How does an antibody hold on to a surface that mixes charged, polar and oily side chains? Acids and amides give up water when they are covered and need new hydrogen-bond partners, while hydrocarbon needs a close fit. Our site, two helical stretches and the loop between them on the transcriptional regulator SarZ, poses both problems. All structures and changes in binding here are a computer model's predictions, not measurements.

The target sequence is: MKDQLQISQQVCFPVYVFAKEIISHYRPLLEELKLTYPQYLVMMVLWEYETQTVNQLGEKLKLDSGTLTPLLKRMEQKDFVSRVRSKVDERSVNISLTEKGKALKNKAACIPNQLMESMEVSTEDLLVLKNIITKILNK

The starting antibody Fv is: VH: EVQLVESGGGLVQPGGSLRLSCAASGLTLSNYFMRWVRQAPGKGLEWVSLITPSGRTYYADSVKGRFIISRHNSKNILYLQMNSLRAEDTAVYFCARDDYLVPLDVWGQGTAVTVSA VL: DIQLTQSPSFLSASVGDRVTITCRASQGITYDFAWYQQKPGRAPKLLIYALSYLQSGVPSRFSGSGSGTVFTLTISSLQPEDFATYYCQQRDKHRLTFGQGTKLEIK

Backbone model:
């Protein structure tokens, strides 16, 4: 009789391990750009939308302001972003790219394909996985 | 703005060799999976070879051991060295940009190779 | 390798018609499936990737669908510029295979 608390029987544990494995494959690629994975996510949003409030970033990345504020402060210290209080609403902070942050986009262009190559996961499997996860998260 | 331009095709005798080039502008070849695809006269498309971002290479069975794909990163040129050519290698050869999600979204115009005695 | 067989090989239709091209795979494919258009003397052009995603710049009259071993490309209202040969394609890790093509002519 298998114990329901056995690690080999868990559905959630493989998901947790896979998420960590993804981040570990990103690490060598992102170290060359001096970015952590959460910082890279912020950069991708800003490369697409240019300027965002902390709330807008949080909505897109599913992160609260308590998590984002220290992250953004570290990115400002690295000169990737600037944080400017909104002239329209002084309770709001606008996050935008510096010239250094804009230039990183060209260096990051290799990351998507290099990541997928290093993970050795088929496109078919990734698309199936994305479809399942999206359904779960959008319920 | 993104462009691939093949060159180096021509007439060659069976058993001969030929090197095709694919010059890229508006993209960095090593950011992508790059492929050669060929099309014999009046026939369909056939995949020939692949080079990955890290430089790993793969080949269709019909050309394995005879063809060598390579890339010169600083010149941004993709190559196909074709050795021991056979009549069935007669085709227009295309280079194409591949991506983990979106396959073969940029193609060159092709370069014609004719293998004839 | 996965073999792809298109039907019909040759199709004649009028401007404004709905056209359907079928591609059958020798093994099941879930998502990594694409369609290309090729006009004489030109390189192929990507139309549809990942079964049903429309490539940028491709008119919305093109659509893709299917599952398992049977996949279809549909042109909802045929235009004069759609006169071409169409290829299905699957990707299995490092290898690619194409269908043999469907030549679409206007009556």
């Amino acid at each position: 009789m298998k114990d329901q608390l056995q690690i080999s029987q868990q559905v959630c544990f493989p998901v947790y391990v896979f998420a960590k494995e993804i981040i570990s494959h990103y690490r060598p690629l992102l170290e060359e750009l001096k970015l952590t994975y959460p910082q890279y996510l912020v950069m991708m949003v800003l490369w697409e939308y240019e300027t965002q409030t902390v709330n807008q970033l949080g909505e897109k990345l599913k992160l609260d302001s308590g998590t984002l504020t220290p992250l953004l402060k570290r990115m400002e210290q690295k000169d990737f972003v600037s944080r400017v209080r909104s002239k329209v609403d002084e309770r709001s902070v606008n996050i935008s790219l510096t010239e250094k942050g804009k230039a990183l986009k060209n260096k990051a262009a290799c990351i998507p394909n290099q990541l997928m190559e290093s993970m050795e996961v088929s496109t078919e499997d990734l698309l199936v996985l994305k479809n399942i996860i999206t359904k779960i998260l959008n319920k | 703005e993104v462009q691939l331009v093949e060159s180096g095709g021509g007439l060659v005798q069976p058993g001969g060799s030929l090197r095709l080039s694919c010059a890229a502008s508006g993209l960095t070849l090593s950011n992508y999976f790059m492929r050669w695809v060929r099309q014999a006269p009046g026939k369909g498309l056939e995949w020939v070879s692949l080079i990955t971002p890290s430089g790993r290479t793969y080949y269709a069975d019909s050309v394995k051991g005879r063809f060598i794909i390579s890339r010169h990163n600083s010149k941004n040129i993709l190559y196909l060295q074709m050795n021991s050519l056979r009549a069935e290698d007669t085709a227009v050869y295309f280079c194409a940009r591949d991506d983990y999600l979106v396959p073969l979204d940029v193609w060159g115009q092709g370069t014609a190779v004719t293998v004839s005695a | 390798d996965i073999q792809l067989t298109q039907s019909p090989s040759f199709l004649s239709a009028s401007v404004g018609d709905r056209v359907t091209i079928t591609c059958r795979a020798s093994q099941g494919i879930t998502y990594d499936f694409a369609w290309y258009q090729q006009k004489p003397g030109r390189a192929p052009k990507l139309l549809i990737y990942a079964l049903s995603y429309l490539q940028s710049g491709v008119p919305s009259r093109f659509s893709g669908s299917g599952s398992g071993t049977v996949f279809t490309l549909t042109i909802s209202s045929l235009q004069p510029e759609d006169f071409a040969t169409y290829y299905c394609q699957q990707r299995d890790k490092h290898r690619l295979t194409f269908g043999q093509g469907t030549k679409l002519e206007i009556k």

Numbering runs sequentially along each chain. Antibody residues are labelled heavy or light; all others belong to the target.

At the outset, the heavy chain faces target Asn113 and Glu117, and the first light-chain loop lies along Thr123 to Asn131. Each variant is built on, and compared with, the best design so far, our working design.

## Variant 1: heavy 32

We begin with heavy Tyr32 to Gly, in CDR-H1, where the tyrosine only grazes target Asn113. Predicted affinity falls sharply, and the model cannot place the antibody with confidence. So slight a contact hardly explains that. More likely the ring supports its own loop, which glycine leaves too flexible.

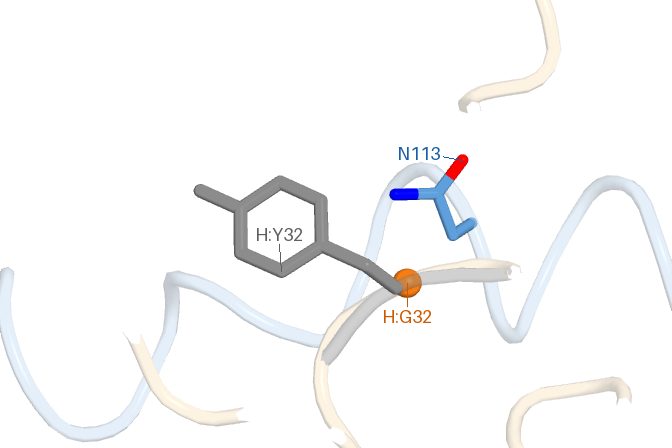
Heavy Tyr32 to Gly near target Asn113, with the old side chain in gray, the new residue in orange and the target in blue. In every panel, a dashed line is a polar contact in that particular model; the text follows the consensus of the predictions, so the two can differ.

## Variant 2: light 30

Next is light Thr30 to Ile, in CDR-L1. The threonine rests against target Val128 and hydrogen-bonds to Glu124 through both side chain and backbone. Predicted affinity rises, and this becomes the working design.

Isoleucine keeps the backbone bond and packs against both residues, while the backbones of light Tyr31 and Asp32 gain bonds to Glu124. Better seating of the loop apparently outweighs the lost hydroxyl.

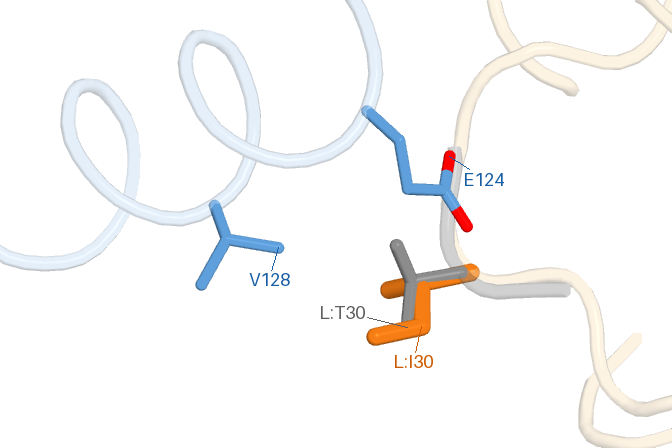
Light Thr30 to Ile beside target Glu124 and Val128.

## Variant 3: heavy 101

In CDR-H3, heavy Leu101 lies against target Leu127. What happens with Leu101 to Ser? The variant is a far poorer predicted binder.

Serine makes no lasting contact, and the backbone of heavy Tyr100 loses its bond to target Thr123. Light Asp32 now meets Leu127, but an acid is probably a poor substitute for leucine against an oily side chain.

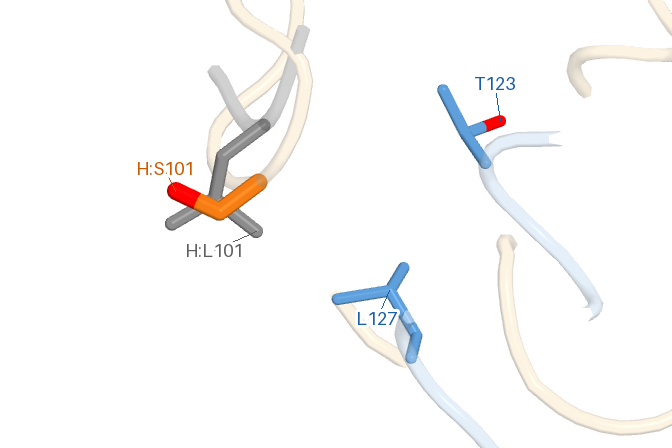
Heavy Leu101 to Ser, with target Thr123 and Leu127.

## Variant 4: light 91

Now we try light Arg91 to Asn, at a CDR-L3 position that just brushes target Thr123. The edit is predicted to be strongly deleterious, and no reliable complex emerges. Target contacts do not account for this; the arginine may help organize the neighbouring antibody loops.

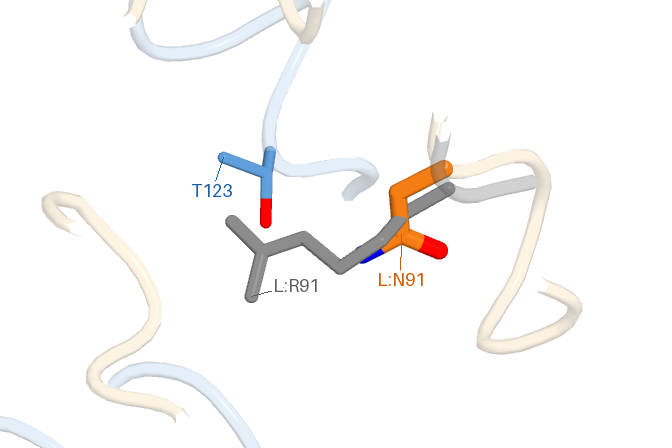
Light Arg91 to Asn near target Thr123.

## Variant 5: heavy 30, 31 and 54

This variant combines heavy Ser30 to Asp, Asn31 to Arg and Ser54 to Ile. Ser30 skims target Gln114. Asn31 packs against Ala109 and Cys110, its backbone bonding to Asn113, while Ser54, in CDR-H2, hydrogen-bonds to Glu117.

It ranks far lower, with its placement uncertain. Isoleucine has no hydroxyl to offer Glu117, and arginine may crowd the helix, but we cannot separate the edits.

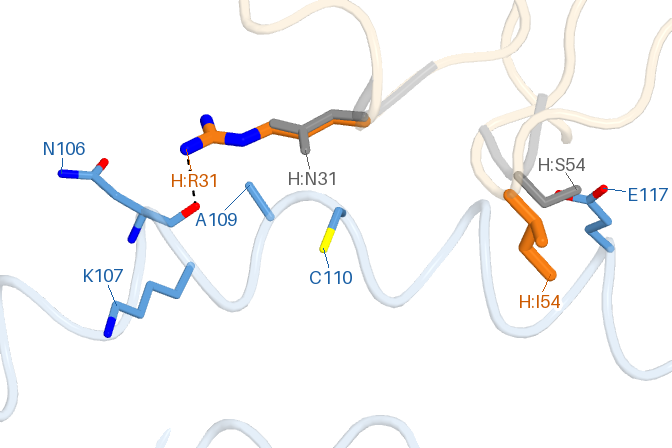
Heavy Asn31 to Arg and Ser54 to Ile, with target Asn106, Lys107, Ala109, Cys110 and Glu117.

## Variant 6: heavy 52, 54 and 99

Here the edits are heavy Thr52 to Lys, Ser54 to Asn and Asp99 to Asn. The first two original residues hydrogen-bond to target Glu117, and Asp99 to Asn113.

Predicted affinity is much lower, and the model finds no convincing arrangement. Lysine might seem a natural partner for glutamate, but one possible explanation is that short hydroxyl side chains fit here and longer ones overshoot.

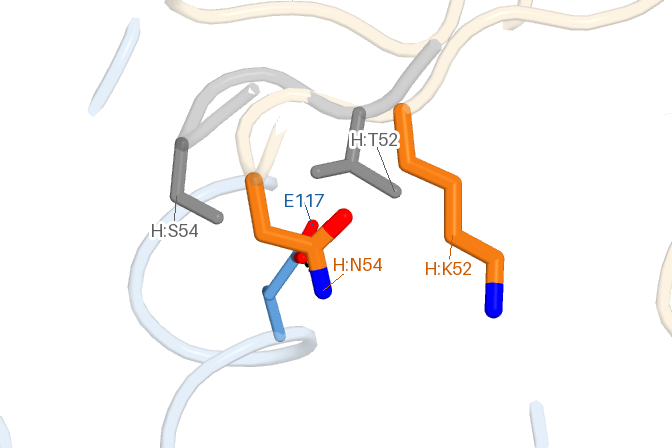
Heavy Ser54 to Asn and Thr52 to Lys around target Glu117.

## Variant 7: heavy 30, light 31 and 32

We pair heavy Ser30 to Ile, at the fringe near target Gln114, with light Tyr31 to Glu and Asp32 to Glu. Tyr31 covers target Leu127, Val128 and Asn131, bonding to the last. Asp32 touches Thr123, and both light-chain backbones bond to Glu124.

The result is a poorer predicted binder. Heavy Ile30 only grazes Cys110. Light Glu32 still touches Thr123, and Glu31 bonds through its backbone to Ser122 and Thr123, but the tyrosine's packing and the loop's backbone bonds to Glu124 are gone. Extra negative charge near this acidic stretch may also cost something.

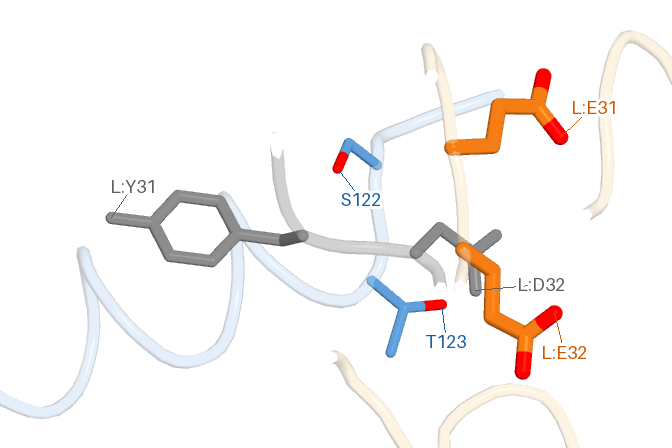
Light Tyr31 to Glu and Asp32 to Glu by target Ser122 and Thr123, with the old binder laid onto the new pose.

## Variant 8: heavy 98 and light 31

Light Tyr31, still covering target Leu127, Val128 and Asn131, now goes to Arg. Alongside comes heavy Asp98 to Asn, at a position with no regular target contact. Predicted affinity is higher, so both edits enter the working design.

Light Arg31 packs against Ser122 and forms a salt bridge with Asp125. Light Asp32 gains a bond to Ser122, light Ile30 leaves the target, and heavy Asn98 brushes Asn113. Both edits make the antibody less negative, which plausibly suits an acidic site, though neither is tested alone.

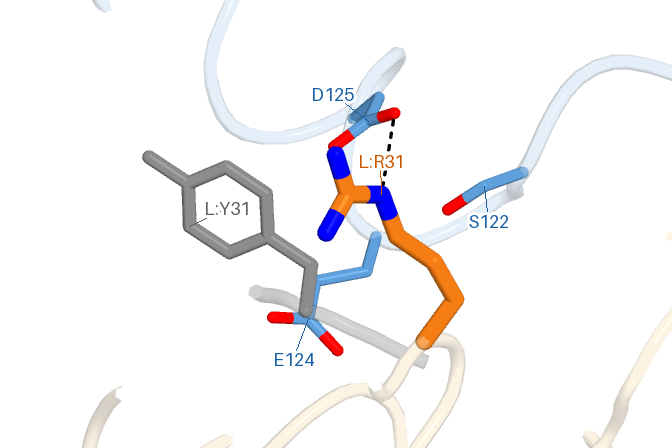
Light Tyr31 to Arg with target Ser122, Glu124 and Asp125, the old binder laid onto the new pose.

## Variant 9: light 30

With light Ile30 now out of steady contact, we try Ile30 to Pro. The edit is predicted to be neutral, and the working design keeps isoleucine. Proline is likewise off the target, and light Asp32 loses its bond to target Ser122 at no evident cost. This side chain seems to matter less now that the loop sits differently.

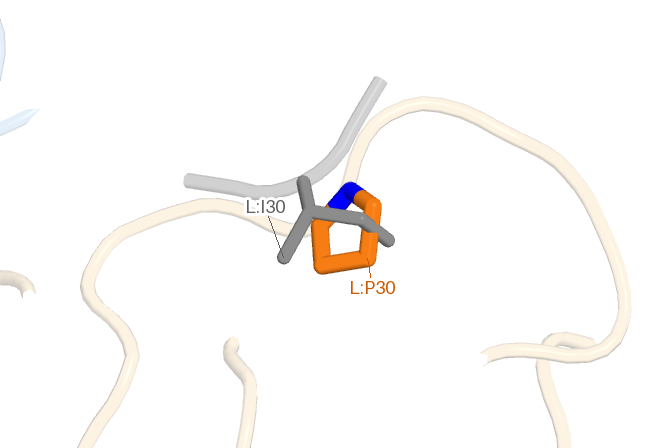
Light Ile30 to Pro, with no target residue close enough to draw.

## Variant 10: heavy 32, 33 and 54

Consider heavy Tyr32 to Phe, Phe33 to Tyr and Ser54 to Tyr. Tyr32 is marginally in touch with target Asn113, Phe33 lies across Asn113 and Glu117, and Ser54 bonds to Glu117.

Predicted affinity falls steeply, leaving no trustworthy complex. The first two edits each change just a hydroxyl, while the third puts a large ring in a serine's place. Crowding around Glu117 is a reasonable guess.

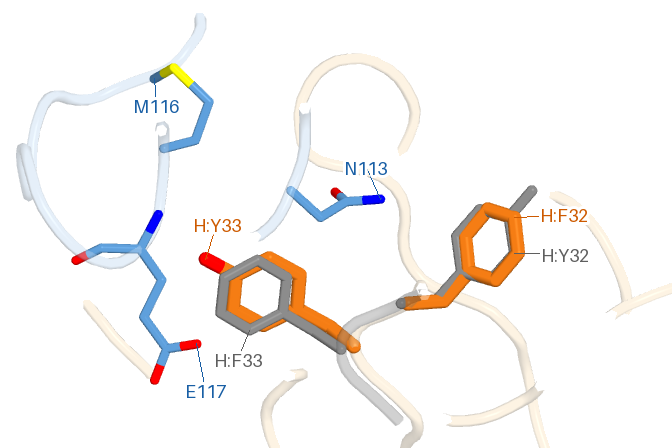
Heavy Phe33 to Tyr and Tyr32 to Phe, with target Asn113, Met116 and Glu117.

## Variant 11: position 33 in both chains

Heavy Phe33 to Arg changes the ring lying on target Asn113 and Glu117, and light Phe33 to Tyr changes one that scarcely reaches Glu124. Together they rank much lower, without a dependable placement. Arginine could pair with Glu117 in principle, but may not replace the ring's snug fit. The light-chain hydroxyl could also disturb its own loop.

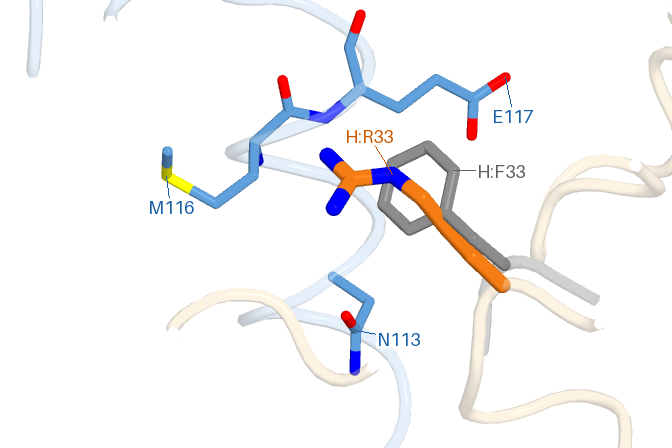
Heavy Phe33 to Arg facing target Asn113, Met116 and Glu117.

## Variant 12: heavy 33, light 31 and 91

Now heavy Phe33, on target Asn113 and Glu117, goes to Trp. Light Arg31, touching Ser122 and paired with Asp125, goes to Leu. Light Arg91, at the edge of Val121 to Thr123, goes to Lys.

The combination is predicted to be severely deleterious, and the binding geometry is unresolved. Leucine cannot make a salt bridge, tryptophan needs more room, and lysine keeps arginine's charge but not its shape. Any of these could contribute.

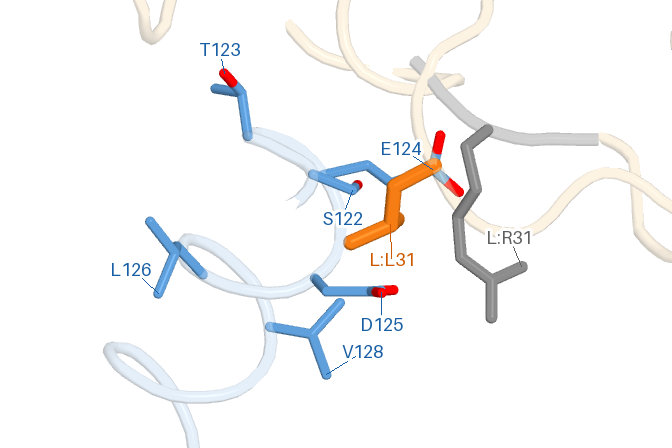
Light Arg31 to Leu near target Ser122 to Leu126 and Val128, with the variant laid onto the earlier design's pose.

## Variant 13: heavy 29 and 99, light 30

This time we have heavy Leu29 to Val, heavy Asp99 to Gly and light Ile30 to Pro. Of the old residues, only Asp99 engages the target, through a hydrogen bond to Asn113. The variant is a better predicted binder, and all three edits carry forward.

Val29 and Pro30 stay off the target, and Gly99 only skims Asn113. Heavy Tyr100 loses its backbone bonds to Asn113 and Thr123, but heavy Phe33 and Leu101 now pack on Met116, and light Tyr49 on Leu127. Glycine may let CDR-H3 settle, trading polar contacts for hydrophobic ones. Proline alone was neutral, which points toward the heavy-chain edits without distinguishing them.

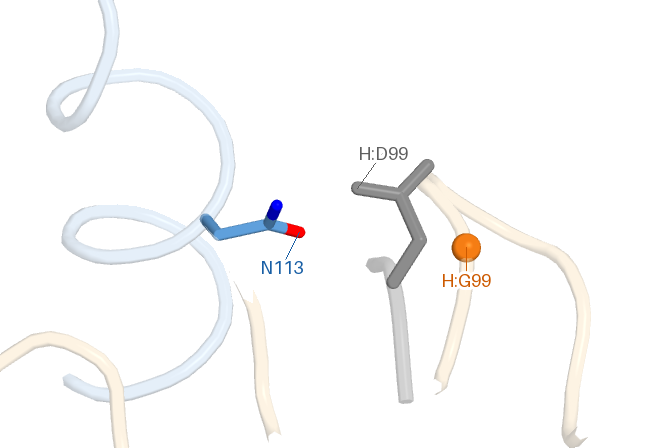
Heavy Asp99 to Gly beside target Asn113.

## Variant 14: heavy 54 and 99, light 91

We take heavy Gly99, just touching target Asn113, back to Asp. With it come heavy Ser54 to Asp, at the bonds to Glu117, and light Arg91 to Gly, on the margin of Val121 to Thr123. Predicted affinity is far lower.

Asp99 regains its bond to Asn113, but heavy Leu101 loses Met116 and Thr123, and light Gly91 makes no stable contact. Asp54 places a negative charge beside Glu117, so repulsion probably contributes.

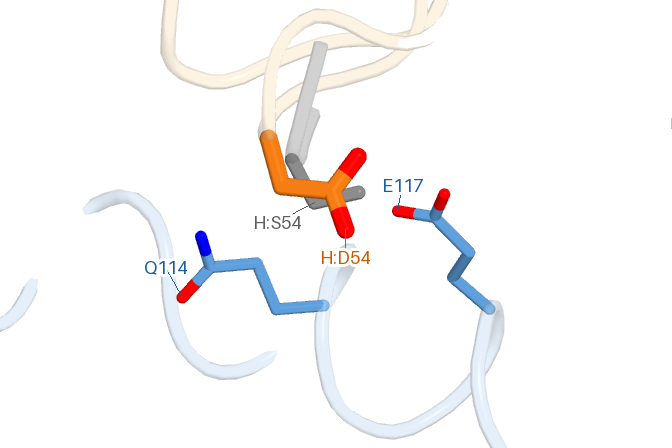
Heavy Ser54 to Asp with target Gln114 and Glu117.

## Variant 15: heavy 52, 53 and 100

The edits here are heavy Thr52 to Val, Pro53 to Val and Tyr100 to Ala. Thr52 bonds to target Glu117, Pro53 rests on Asn113 and Gln114, and Tyr100 covers Pro112 and Met116. This variant ranks far below the working design.

Val52 still touches Glu117 but cannot hydrogen-bond, and Val53 retains only Gln114. Ala100 meets Pro112 and Asn113 but misses Met116, as heavy Phe33 and Leu101 now do too. Uncovering the methionine and depriving the glutamate of a partner are both likely costs.

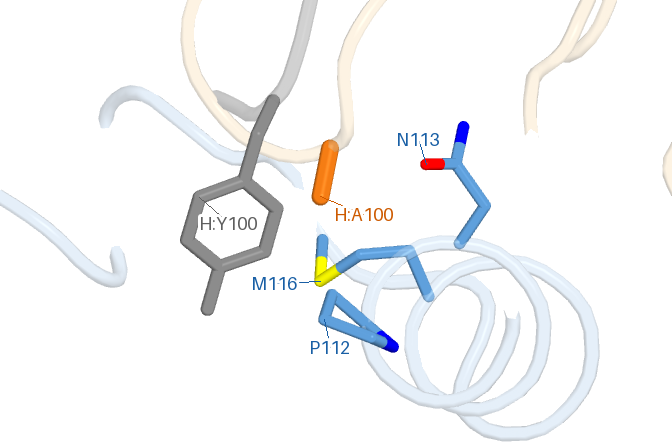
Heavy Tyr100 to Ala with target Pro112, Asn113 and Met116.

## Variant 16: heavy 53 and 101, light 32

Heavy Pro53, on target Asn113 and Gln114, goes to Gln, and heavy Leu101, on Met116, Thr123 and Leu127, goes to Asp. Light Asp32 goes to Asn; the aspartate bonds to Ser122 and the backbone of Thr123 and Glu124, despite lying near Glu124's charge.

Predicted affinity drops heavily, and no confident complex forms. Given the earlier serine result, a charge in place of Leu101 is a natural suspect, though the other edits may share the cost.

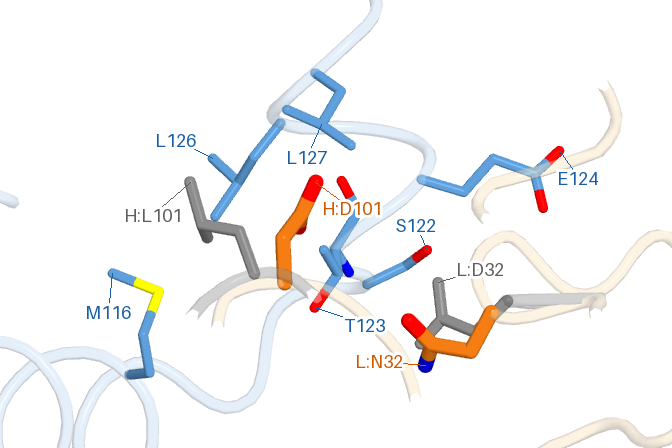
Light Asp32 to Asn and heavy Leu101 to Asp by target Met116, Ser122 to Glu124, Leu126 and Leu127, with the variant laid onto the earlier design's pose.

## Variant 17: light 32 and 91

Light Asp32 to Arg reverses the charge of the residue bonded along target Ser122 to Glu124. It comes with light Arg91 to Leu, where arginine lightly touches Val121 to Thr123. The pair makes a much poorer predicted binder.

Arg32 forms a salt bridge with Asp125, yet loses the bonds to Ser122 and the target backbone, and Leu91 has no lasting contact. Aspartate may be valuable for accepting backbone hydrogen bonds, but losing Arg91 could explain the result by itself.

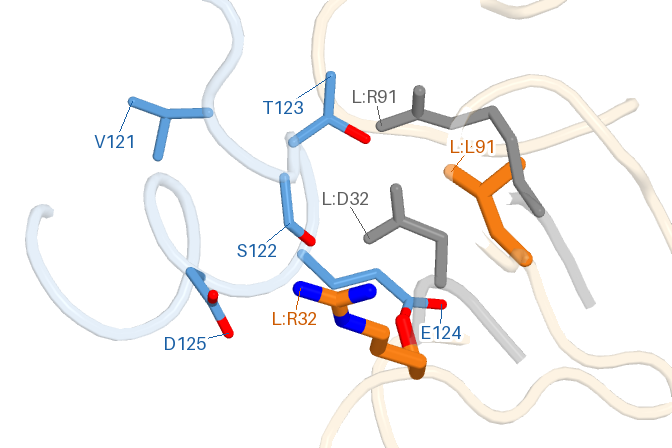
Light Asp32 to Arg and Arg91 to Leu along target Val121 to Asp125.

## What this target wants

The best design is variant 13, with predicted affinity far above the start and a confidently modelled interface. It differs from the start by heavy Val29, Asn98 and Gly99, and light Pro30 and Arg31.

Its sequence is: VH: EVQLVESGGGLVQPGGSLRLSCAASGLTVSNYFMRWVRQAPGKGLEWVSLITPSGRTYYADSVKGRFIISRHNSKNILYLQMNSLRAEDTAVYFCARNGYLVPLDVWGQGTAVTVSA VL: DIQLTQSPSFLSASVGDRVTITCRASQGIPRDFAWYQQKPGRAPKLLIYALSYLQSGVPSRFSGSGSGTVFTLTISSLQPEDFATYYCQQRDKHRLTFGQGTKLEIK

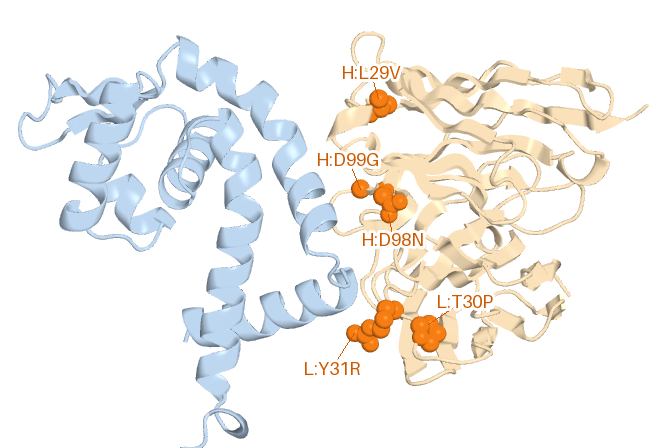
The final complex, with the target pale blue, the binder pale orange and side chains that differ from the start as orange spheres.

The predictions favor hydrophobic cover for target Pro112, Met116 and Leu127, shared among heavy Phe33, Tyr100 and Leu101 and light Tyr49 and Tyr53. They favor small hydroxyl side chains at heavy 52 and 54 for Glu117, with heavy Asn31 and Pro53 fitted against the same helix. Along target Ser122 to Glu124, they favor light Asp32 as a hydrogen-bond acceptor beside light Arg31, although the arginine's salt bridge does not persist in the final model. Less negative charge at heavy 98 and 99 also accompanies higher predicted affinity.

They argue against polar residues at heavy 101, bulk or acid at heavy 54, and replacing heavy Phe33, though the last two rest on combined edits. And they favor keeping heavy Tyr32 and light Arg91: each hardly touches the target, yet a single edit at either is enough to lose the predicted complex.